User: An isoleucine on a strand of translation initiation factor IF-1 is modelled with hydrophobic side chains of a nanobody gathered around it. Here are the two proteins.

Target: MKGNRKRKRKDITRENTRQESLESTKDSAIRVPGIALESLPGNLFTVELTENGHKVVAYLAGKMMKHKIWVLPGDQVTVELSPYDLSRGRIIWRKPEK

Starting nanobody: QVQLVESGGGLVQAGGSLRLSCAASGRTDSIFLMGWFRQAPGKEREFVAVVFVGSGSTDYAHSVKGRFTISRDNAKNTVYLQMNSLKPEDTAVYYCAVALKDAPRLKWNYWGQGTQVTVSS

Predicted structure:
């Protein structure tokens, strides 16, 4: 047996497990709107920035995972970019469903 | 092509204030971000502040928040950095940078030559 045990991750609502990294990102973050295009391994996404059409790679923020806010291709999102690498960021918000 | 010229640097005592200016010229109609970076001797360049040209939203490095204010002229081509409560650790060459919304890749496309700020204790 390959020991493929499914974890109960969705039953665990962890408060602020990434709070230190969120605070660090908040101090050096540039927030831009975008559209999620493609899901990548590891909760990464390709996001097209709506103001200029550039594509960046972004990961889903822990706060969104805590609140079970998932991102699908086509969703409108807000990405926090690093001022040291504008091509990479963190998804911090998704436009609510109608 | 965009040219950036910083000015306003100088020598100031700790606790003092300076205002830096960055004038952008050339193809300025597609500027998306304007920002300030700084580099002290023997250190890597670090982010200081940014303003979004369209919305006017701003962000700051933690080390300068509450002391520095970035702003942009109504003329749309000049950005300022008001630096208050200066400390010796603020001593650096300050660089203006811009990112263009229509460039092939999102990056800081153009940089100024830098202006020296020296804060004596």
């Amino acid at each position: 047996m390959k020991g493929n045990r499914k974890r109960k991750r969705k039953d665990i609502t962890r408060e602020n497990t990434r709070q230190e990294s969120l605070e660090s990102t908040k101090d050096s973050a540039i927030r831009v709107p975008g559209i999620a295009l493609e899901s990548l391994p590891g909760n990464l996404f390709t996001v097209e920035l709506t103001e200029n059409g550039h594509k960046v790679v972004a990961y889903l923020a822990g706060k969104m995972m805590k609140h079970k806010i998932w991102v699908l291709p086509g969703d409108q999102v807000t990405v926090e970019l690093s001022p040291y690498d504008l091509s990479r960021g963190r998804i911090i918000w998704r436009k609510p469903e109608k | 092509q965009v040219q950036l010229v910083e000015s306003g640097g100088g020598l100031v005592q700790a606790g003092g204030s300076l205002r830096l200016s960055c004038a952008a010229s050339g193809r300025t109609d597609s500027i998306f971000l304007m920002g300030w970076f700084r580099q002290a001797p023997g250190k890597e360049r670090e982010f200081v502040a940014v303003v979004f040209v369209g919305s006017g939203s701003t962000d700051y490095a933690h080390s300068v928040k509450g002391r520095f204010t970035i702003s942009r002229d109504n003329a749309k081509n000049t950005v300022y950095l008001q630096m208050n409560s200066l400390k010796p650790e603020d001593t650096a060459v300050y660089y203006c940078a811009v990112a263009l919304k229509d460039a092939p890749r999102l990056k800081w496309n153009y940089w100024g030559q830098g202006t020296q700020v020296t804060v004596s204790s």

How do they meet?

Expert: That residue is the target's Ile30, contacted by the nanobody's CDR1 and CDR2. The framework rests on the target's Pro83 and Tyr84, while CDR3 reaches its Asn52, His54 and Leu86. Numbering is sequential along each chain, not by an antibody scheme.

Every structure and binding effect here is computed, and none is measured. Each design mutates the reference, the best nanobody so far, and is compared with it.

User: What happens with Leu33→Pro in CDR1 and Asp59→Trp in CDR2?

Expert: Predicted affinity is lower, so the start remains the reference. Proline gives up leucine's packing on the target's Ile30 and only grazes its Leu86. Tryptophan lies against the target's Ile30 and Arg31, where aspartate had little contact. Neither mutation can be blamed separately.

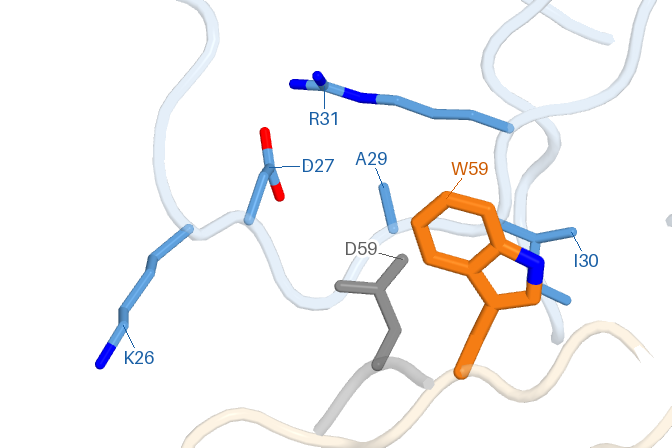
Asp59→Trp near the target's Ile30 and Arg31, with the old side chain gray, the new one orange and target residues blue. Throughout, dashed lines are the polar contacts of just the one model drawn; a bond that most other predictions lack is treated as absent in the text.

User: And Arg105→Leu with Trp108→Arg, both in CDR3?

Expert: The calculation strongly disfavors the pair. Arg105 only brushed the target's His54, but Trp108 packed on its Leu86 and hydrogen-bonded to its Pro83 backbone. Losing tryptophan is the likelier cause, though the variant cannot be placed reliably, so its contacts are unknown.

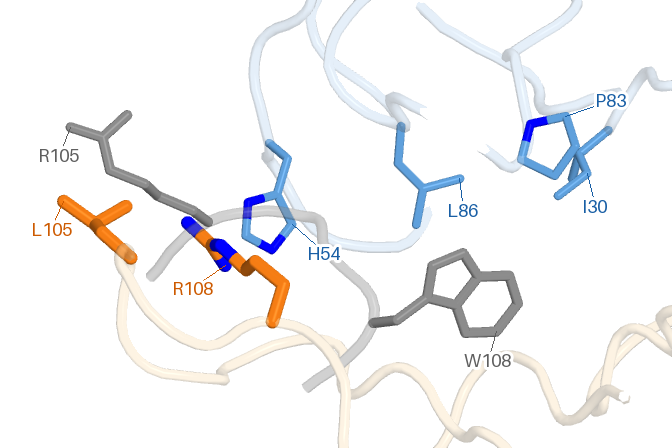
Trp108→Arg and Arg105→Leu laid onto the earlier pose, with the target's Ile30, His54, Pro83 and Leu86.

User: What about Phe52→Leu in CDR2?

Expert: It is superior by the score and becomes the reference. Phenylalanine packed on the target's Ile30 and Val32; leucine keeps only Val32. However, the nanobody's Asp59 now settles against the target's Ile30 and Arg31, forming a salt bridge with the arginine. The smaller side chain may let CDR2 sit closer.

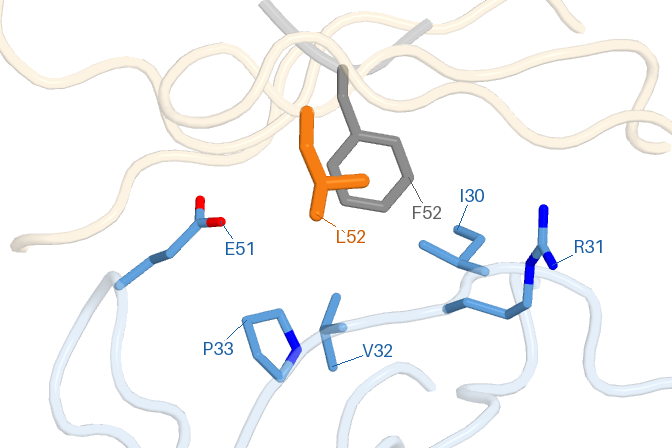
Phe52→Leu beside the target's Ile30, Arg31 and Val32.

User: How does Ala99→Val in CDR3 fare?

Expert: Predicted affinity is higher, and valine is carried forward. Alanine hardly reached the target's Leu86, whereas valine packs on it, plausibly filling a hydrophobic gap. The nanobody's Phe32 also gains the target's Leu49, although its Leu33 loses a contact with Leu86.

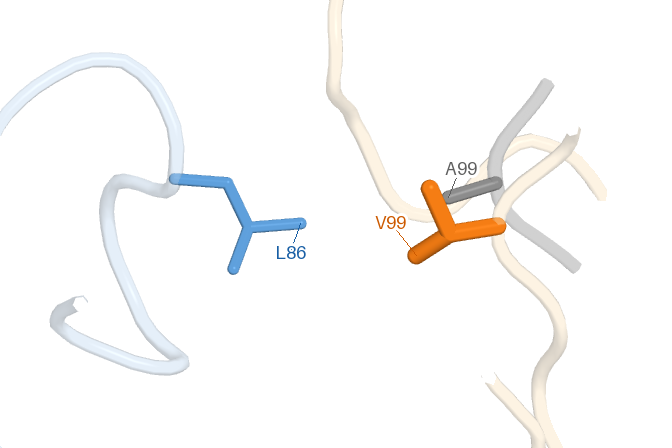
Ala99→Val next to the target's Leu86.

User: Does reversing a CDR3 charge with Arg105→Glu matter?

Expert: The score is about the same, and the reference stays. Both side chains only skim the target's His54, which suggests that charge matters little at this peripheral position.

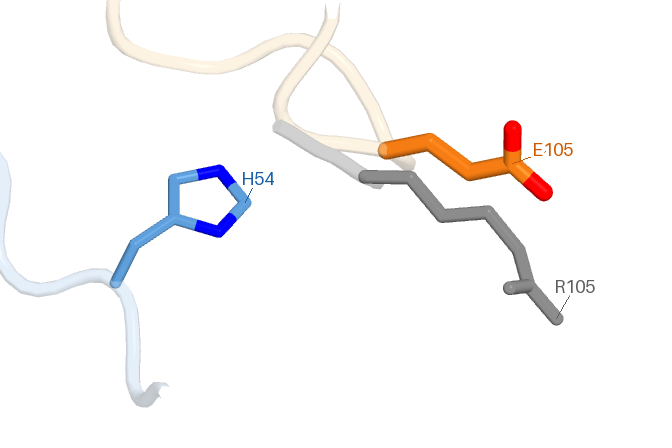
Arg105→Glu near the target's His54.

User: What does Trp108→Met do?

Expert: It is expected to hurt. In the reference, tryptophan spans the target's Ile30 and Leu86 and hydrogen-bonds to its Pro83 backbone. Methionine is hydrophobic but has neither the broad ring nor its NH, and touches all three only lightly. The nanobody's Phe32 also loses the target's Leu49.

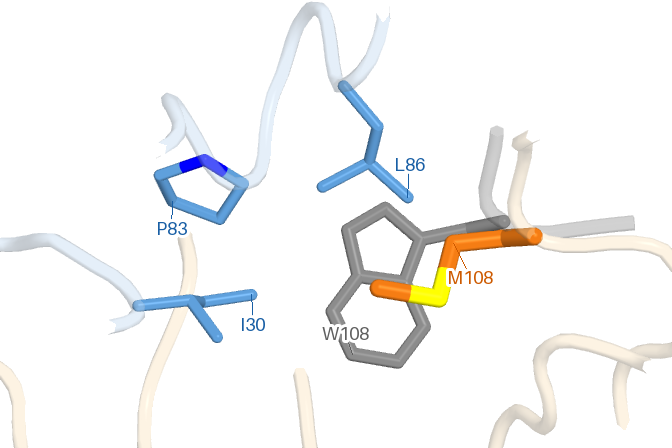
Trp108→Met among the target's Ile30, Pro83 and Leu86.

User: And Trp108→Val?

Expert: That design is far inferior by the score. Valine retains just a faint contact with the target's Leu86, with no hydrogen bond, and the nanobody's Phe32 again leaves the target's Leu49. Being shorter than methionine, valine probably leaves more of this space empty.

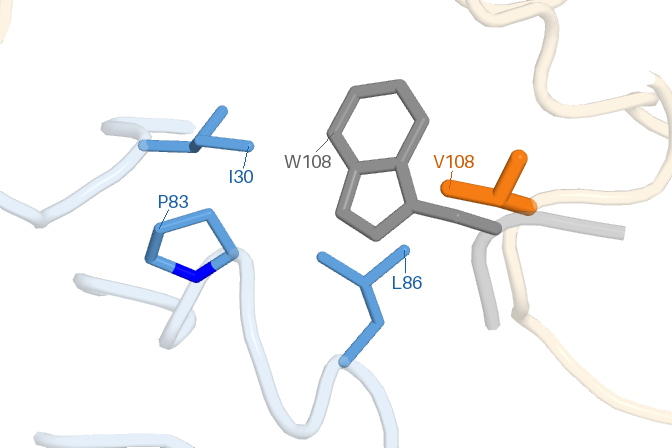
Trp108→Val with the target's Ile30, Pro83 and Leu86.

User: What about its neighbor, Lys107→Gln?

Expert: The calculation shows no real preference, so lysine stays. Either residue makes only glancing contact with the target's Leu86, and removing the charge seems to disturb little.

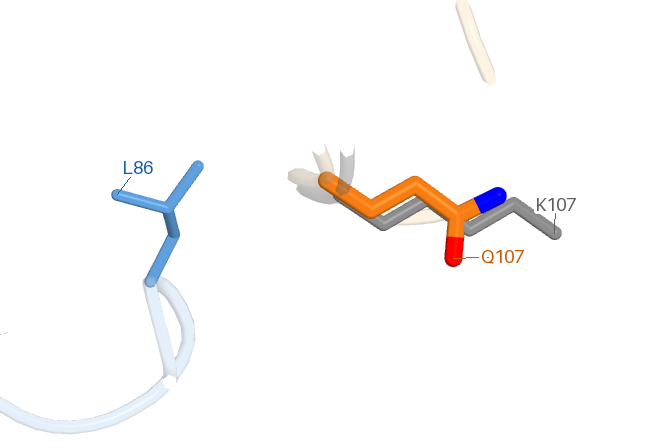
Lys107→Gln near the target's Leu86.

User: How does Leu52→Gly turn out?

Expert: Predicted affinity is much lower. Leucine's packing on the target's Val32 disappears, and glycine makes no lasting contact. The nanobody's Phe47 and Trp108 also lose the target's Ile30, and its Phe37 loses the target's Tyr84. Since leucine also outscores phenylalanine, a medium-sized hydrophobic group appears to fit best.

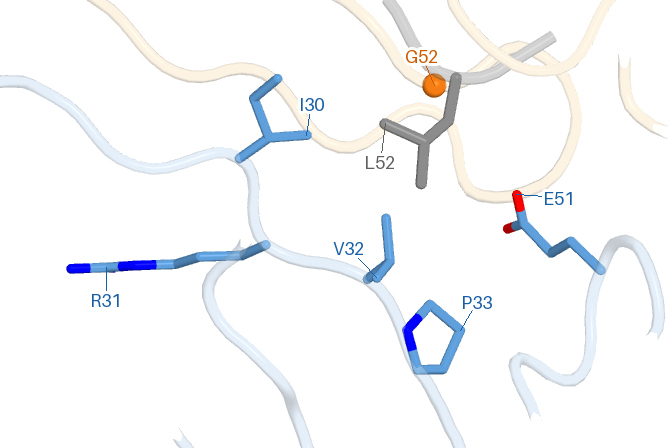
Leu52→Gly beside the target's Ile30, Arg31 and Val32.

User: What of Val99→Leu with Lys101→Val in CDR3?

Expert: The pair is disfavored by the calculation. Leu99, though larger than valine, scarcely meets the target's Leu86. Position 101 trades a backbone hydrogen bond to the target's His54 for packing on its Asn52. Either loss could be responsible.

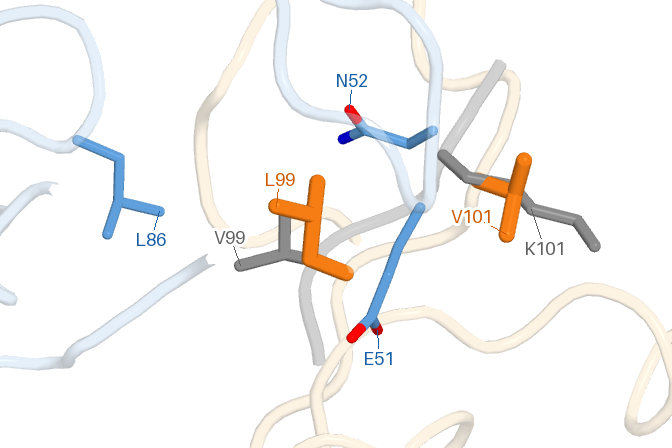
Lys101→Val and Val99→Leu with the target's Glu51, Asn52 and Leu86.

User: And Gly54→Lys in CDR2 with Lys101→Asn?

Expert: Together they are expected to help, and both enter the reference. Lys54 packs on the target's Glu51, which glycine hardly touched, bringing a positive charge near that acid. Asn101 keeps the backbone bond to the target's His54 and adds packing and hydrogen bonds with its Glu51 and Asn52. An amide can both donate and accept hydrogen bonds, which suits this polar loop, but the credit cannot be divided.

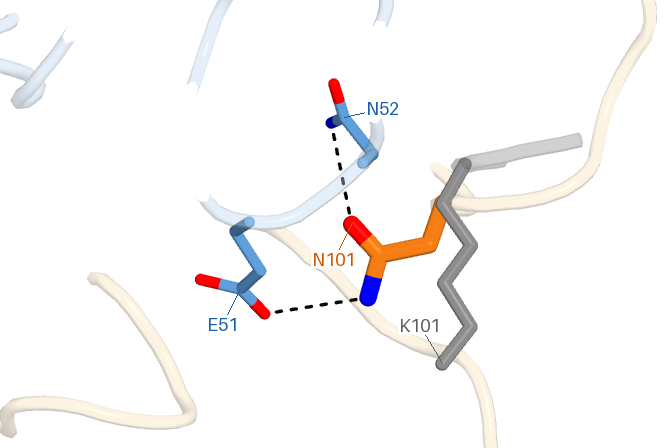
Lys101→Asn beside the target's Glu51 and Asn52.

User: What does Leu33→Thr do?

Expert: The calculation disfavors it heavily. Leucine packed on the target's Ile30, while the shorter, more polar threonine holds no stable contact. The nanobody's Phe47 and Asp59 also come off Ile30, and its Phe32 off the target's Leu49. Leu33 thus seems to support a whole hydrophobic cluster.

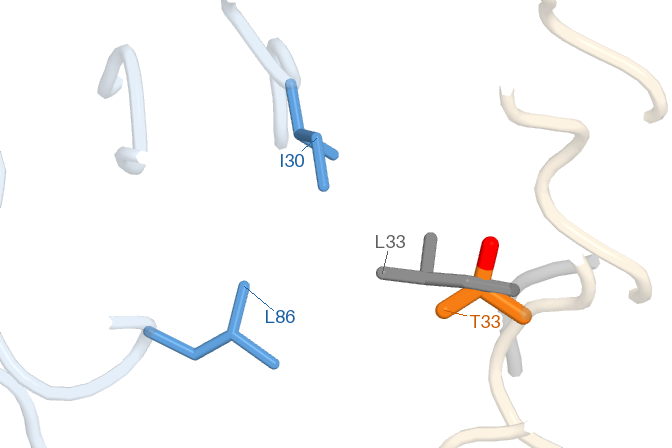
Leu33→Thr with the target's Ile30 and Leu86.

User: And next door in CDR1, Phe32→Leu?

Expert: It is inferior by the score. Phenylalanine covered the target's Val32, Leu49 and Glu51; leucine meets its Glu51 and Asn52, leaving the hydrophobic pair. The nanobody's Ser55 gains a hydrogen bond to Glu51, but its Asn101 loses those to the target's Glu51, Asn52 and His54. The ring may help keep both loops in position.

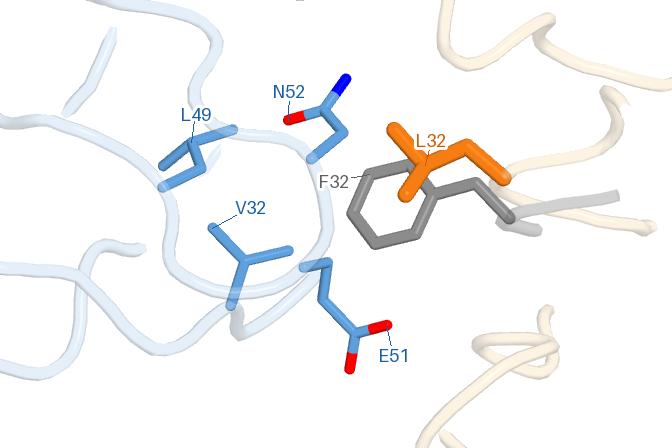
Phe32→Leu among the target's Val32, Leu49, Glu51 and Asn52.

User: How does Lys54→Arg compare?

Expert: Predicted affinity is essentially unchanged, and lysine is kept. Both are long, positive side chains that lie against the target's Glu51, apparently doing the same job.

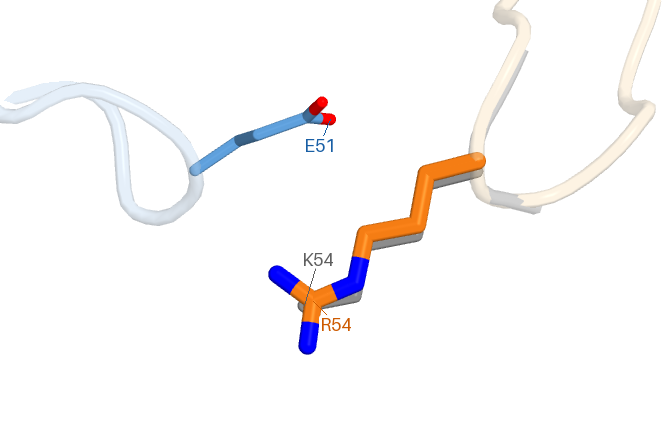
Lys54→Arg beside the target's Glu51.

User: What happens with Asp59→Arg and, in CDR3, Pro104→Gly?

Expert: The combination is expected to hurt badly. Asp59 packed along the target's Ala29 to Arg31, making a salt bridge with Arg31 and a hydrogen bond to its backbone. Arg59 bonds to the target's backbone at Lys26, Asp27 and Ala29, but puts like charges together at Arg31. Gly104 makes a backbone bond to the target's His54, which proline only brushed.

Other hydrogen bonds come and go, and the nanobody's Phe37 and Phe47 lose packing on the target's Tyr84 and Ile30, respectively. Repulsion is a plausible cause, though glycine's flexibility could contribute.

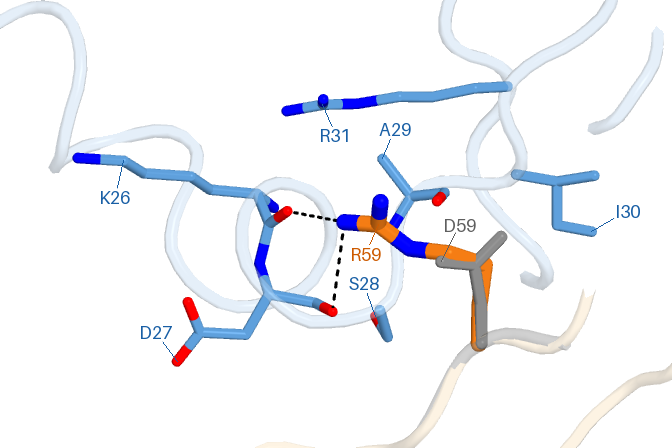
Asp59→Arg near the target's Lys26 to Arg31, with the old binder laid onto the new pose.

User: What about Asp59→Trp combined with Trp108→Val?

Expert: Predicted affinity falls sharply. Trp59 packs on the target's Ile30 and Arg31 but forfeits aspartate's salt bridge and hydrogen bond. Val108 again just grazes the target's Leu86, and the nanobody's Leu33 and Phe47 both lose Ile30. Trp108→Val alone scored far lower on an earlier reference, so the share due to Trp59 is unclear.

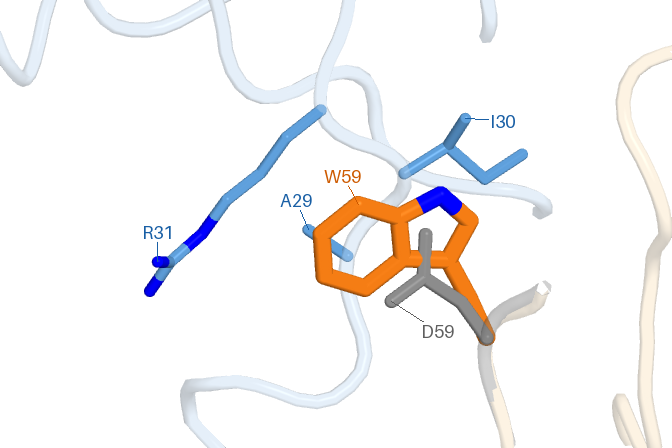
Asp59→Trp by the target's Ala29, Ile30 and Arg31, with the old binder laid onto the new pose.

User: And Val99→Leu with Leu106→His in CDR3?

Expert: This design is inferior by the score. Leu99 does pack on the target's Leu86 here, as valine did. His106 exchanges leucine's packing on the target's His54 and Leu86 for a hydrogen bond between its own backbone and that of Leu86. The nanobody's Asn101 loses its bonds to the target's Glu51 and Asn52, though its Ser55 and Phe32 pick up contacts there. Lost packing at 106 may matter, but neither mutation is isolated.

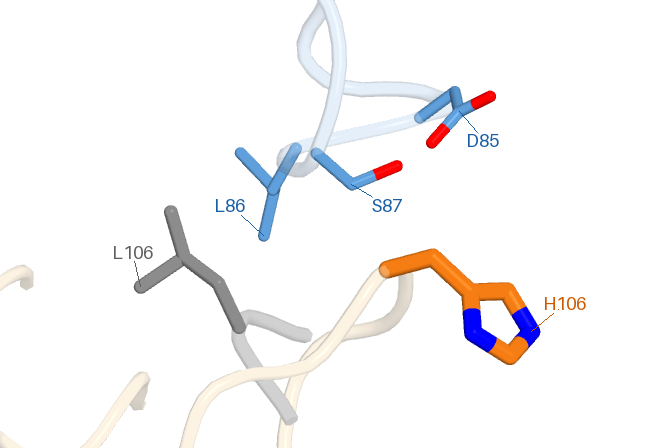
Leu106→His near the target's Asp85, Leu86 and Ser87, with the old binder laid onto the new pose.

User: What does Thr58→Asp in CDR2 do?

Expert: It is about even by the score, so threonine stays. Both residues hydrogen-bond to the target's Arg31 through their own backbone, which probably explains why the side chain matters little.

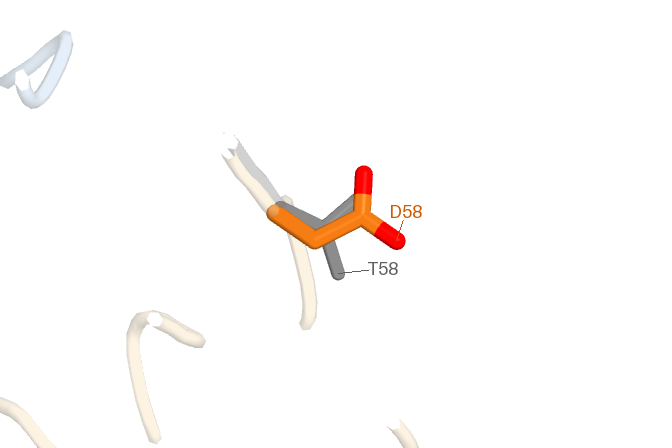
Thr58→Asp, with no target residue close enough to be drawn.

User: Which design comes out best overall?

Expert: The one carrying Phe52→Leu, Gly54→Lys, Ala99→Val and Lys101→Asn. Its predicted affinity is much higher than the start's, and its interface is modelled with confidence.

Final nanobody: QVQLVESGGGLVQAGGSLRLSCAASGRTDSIFLMGWFRQAPGKEREFVAVVLVKSGSTDYAHSVKGRFTISRDNAKNTVYLQMNSLKPEDTAVYYCAVVLNDAPRLKWNYWGQGTQVTVSS

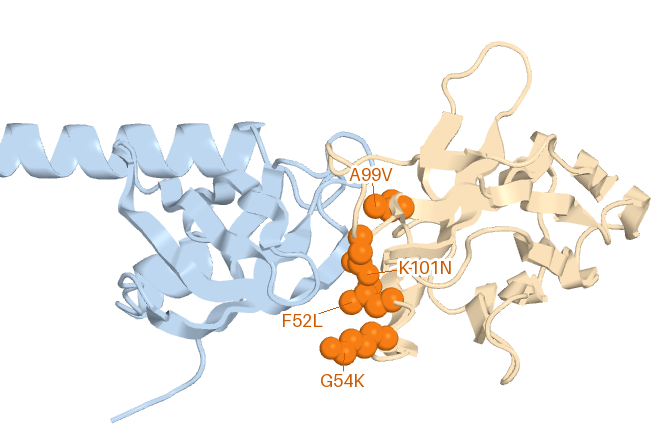
The whole final complex, with the target pale blue, the binder pale orange and side chains that differ from the start as orange spheres.

User: So what does this target want from a binder?

Expert: The predictions favor close hydrophobic packing around the target's Ile30, Val32 and Leu86. On the nanobody, that means tryptophan at 108, with its ring and hydrogen bond, phenylalanine at 32, leucine at 33 and 52, and valine at 99. Leu106 packs there too, though it is never mutated alone. Phe37, Phe47 and Val50 add contacts but remain untested.

At the polar edges, the predictions favor keeping Asp59 opposite the target's Arg31, and pairing Asn101 with lysine or arginine at 54 near the target's Glu51 and Asn52. That evidence rests largely on combined mutations. Positions 58, 105 and 107 tolerate the substitutions tried.

The calculation disfavors shrinking the nanobody's side chains at 32, 33 or 108, and either glycine or bulky phenylalanine at 52. A positive charge facing the target's Arg31 is probably also best avoided.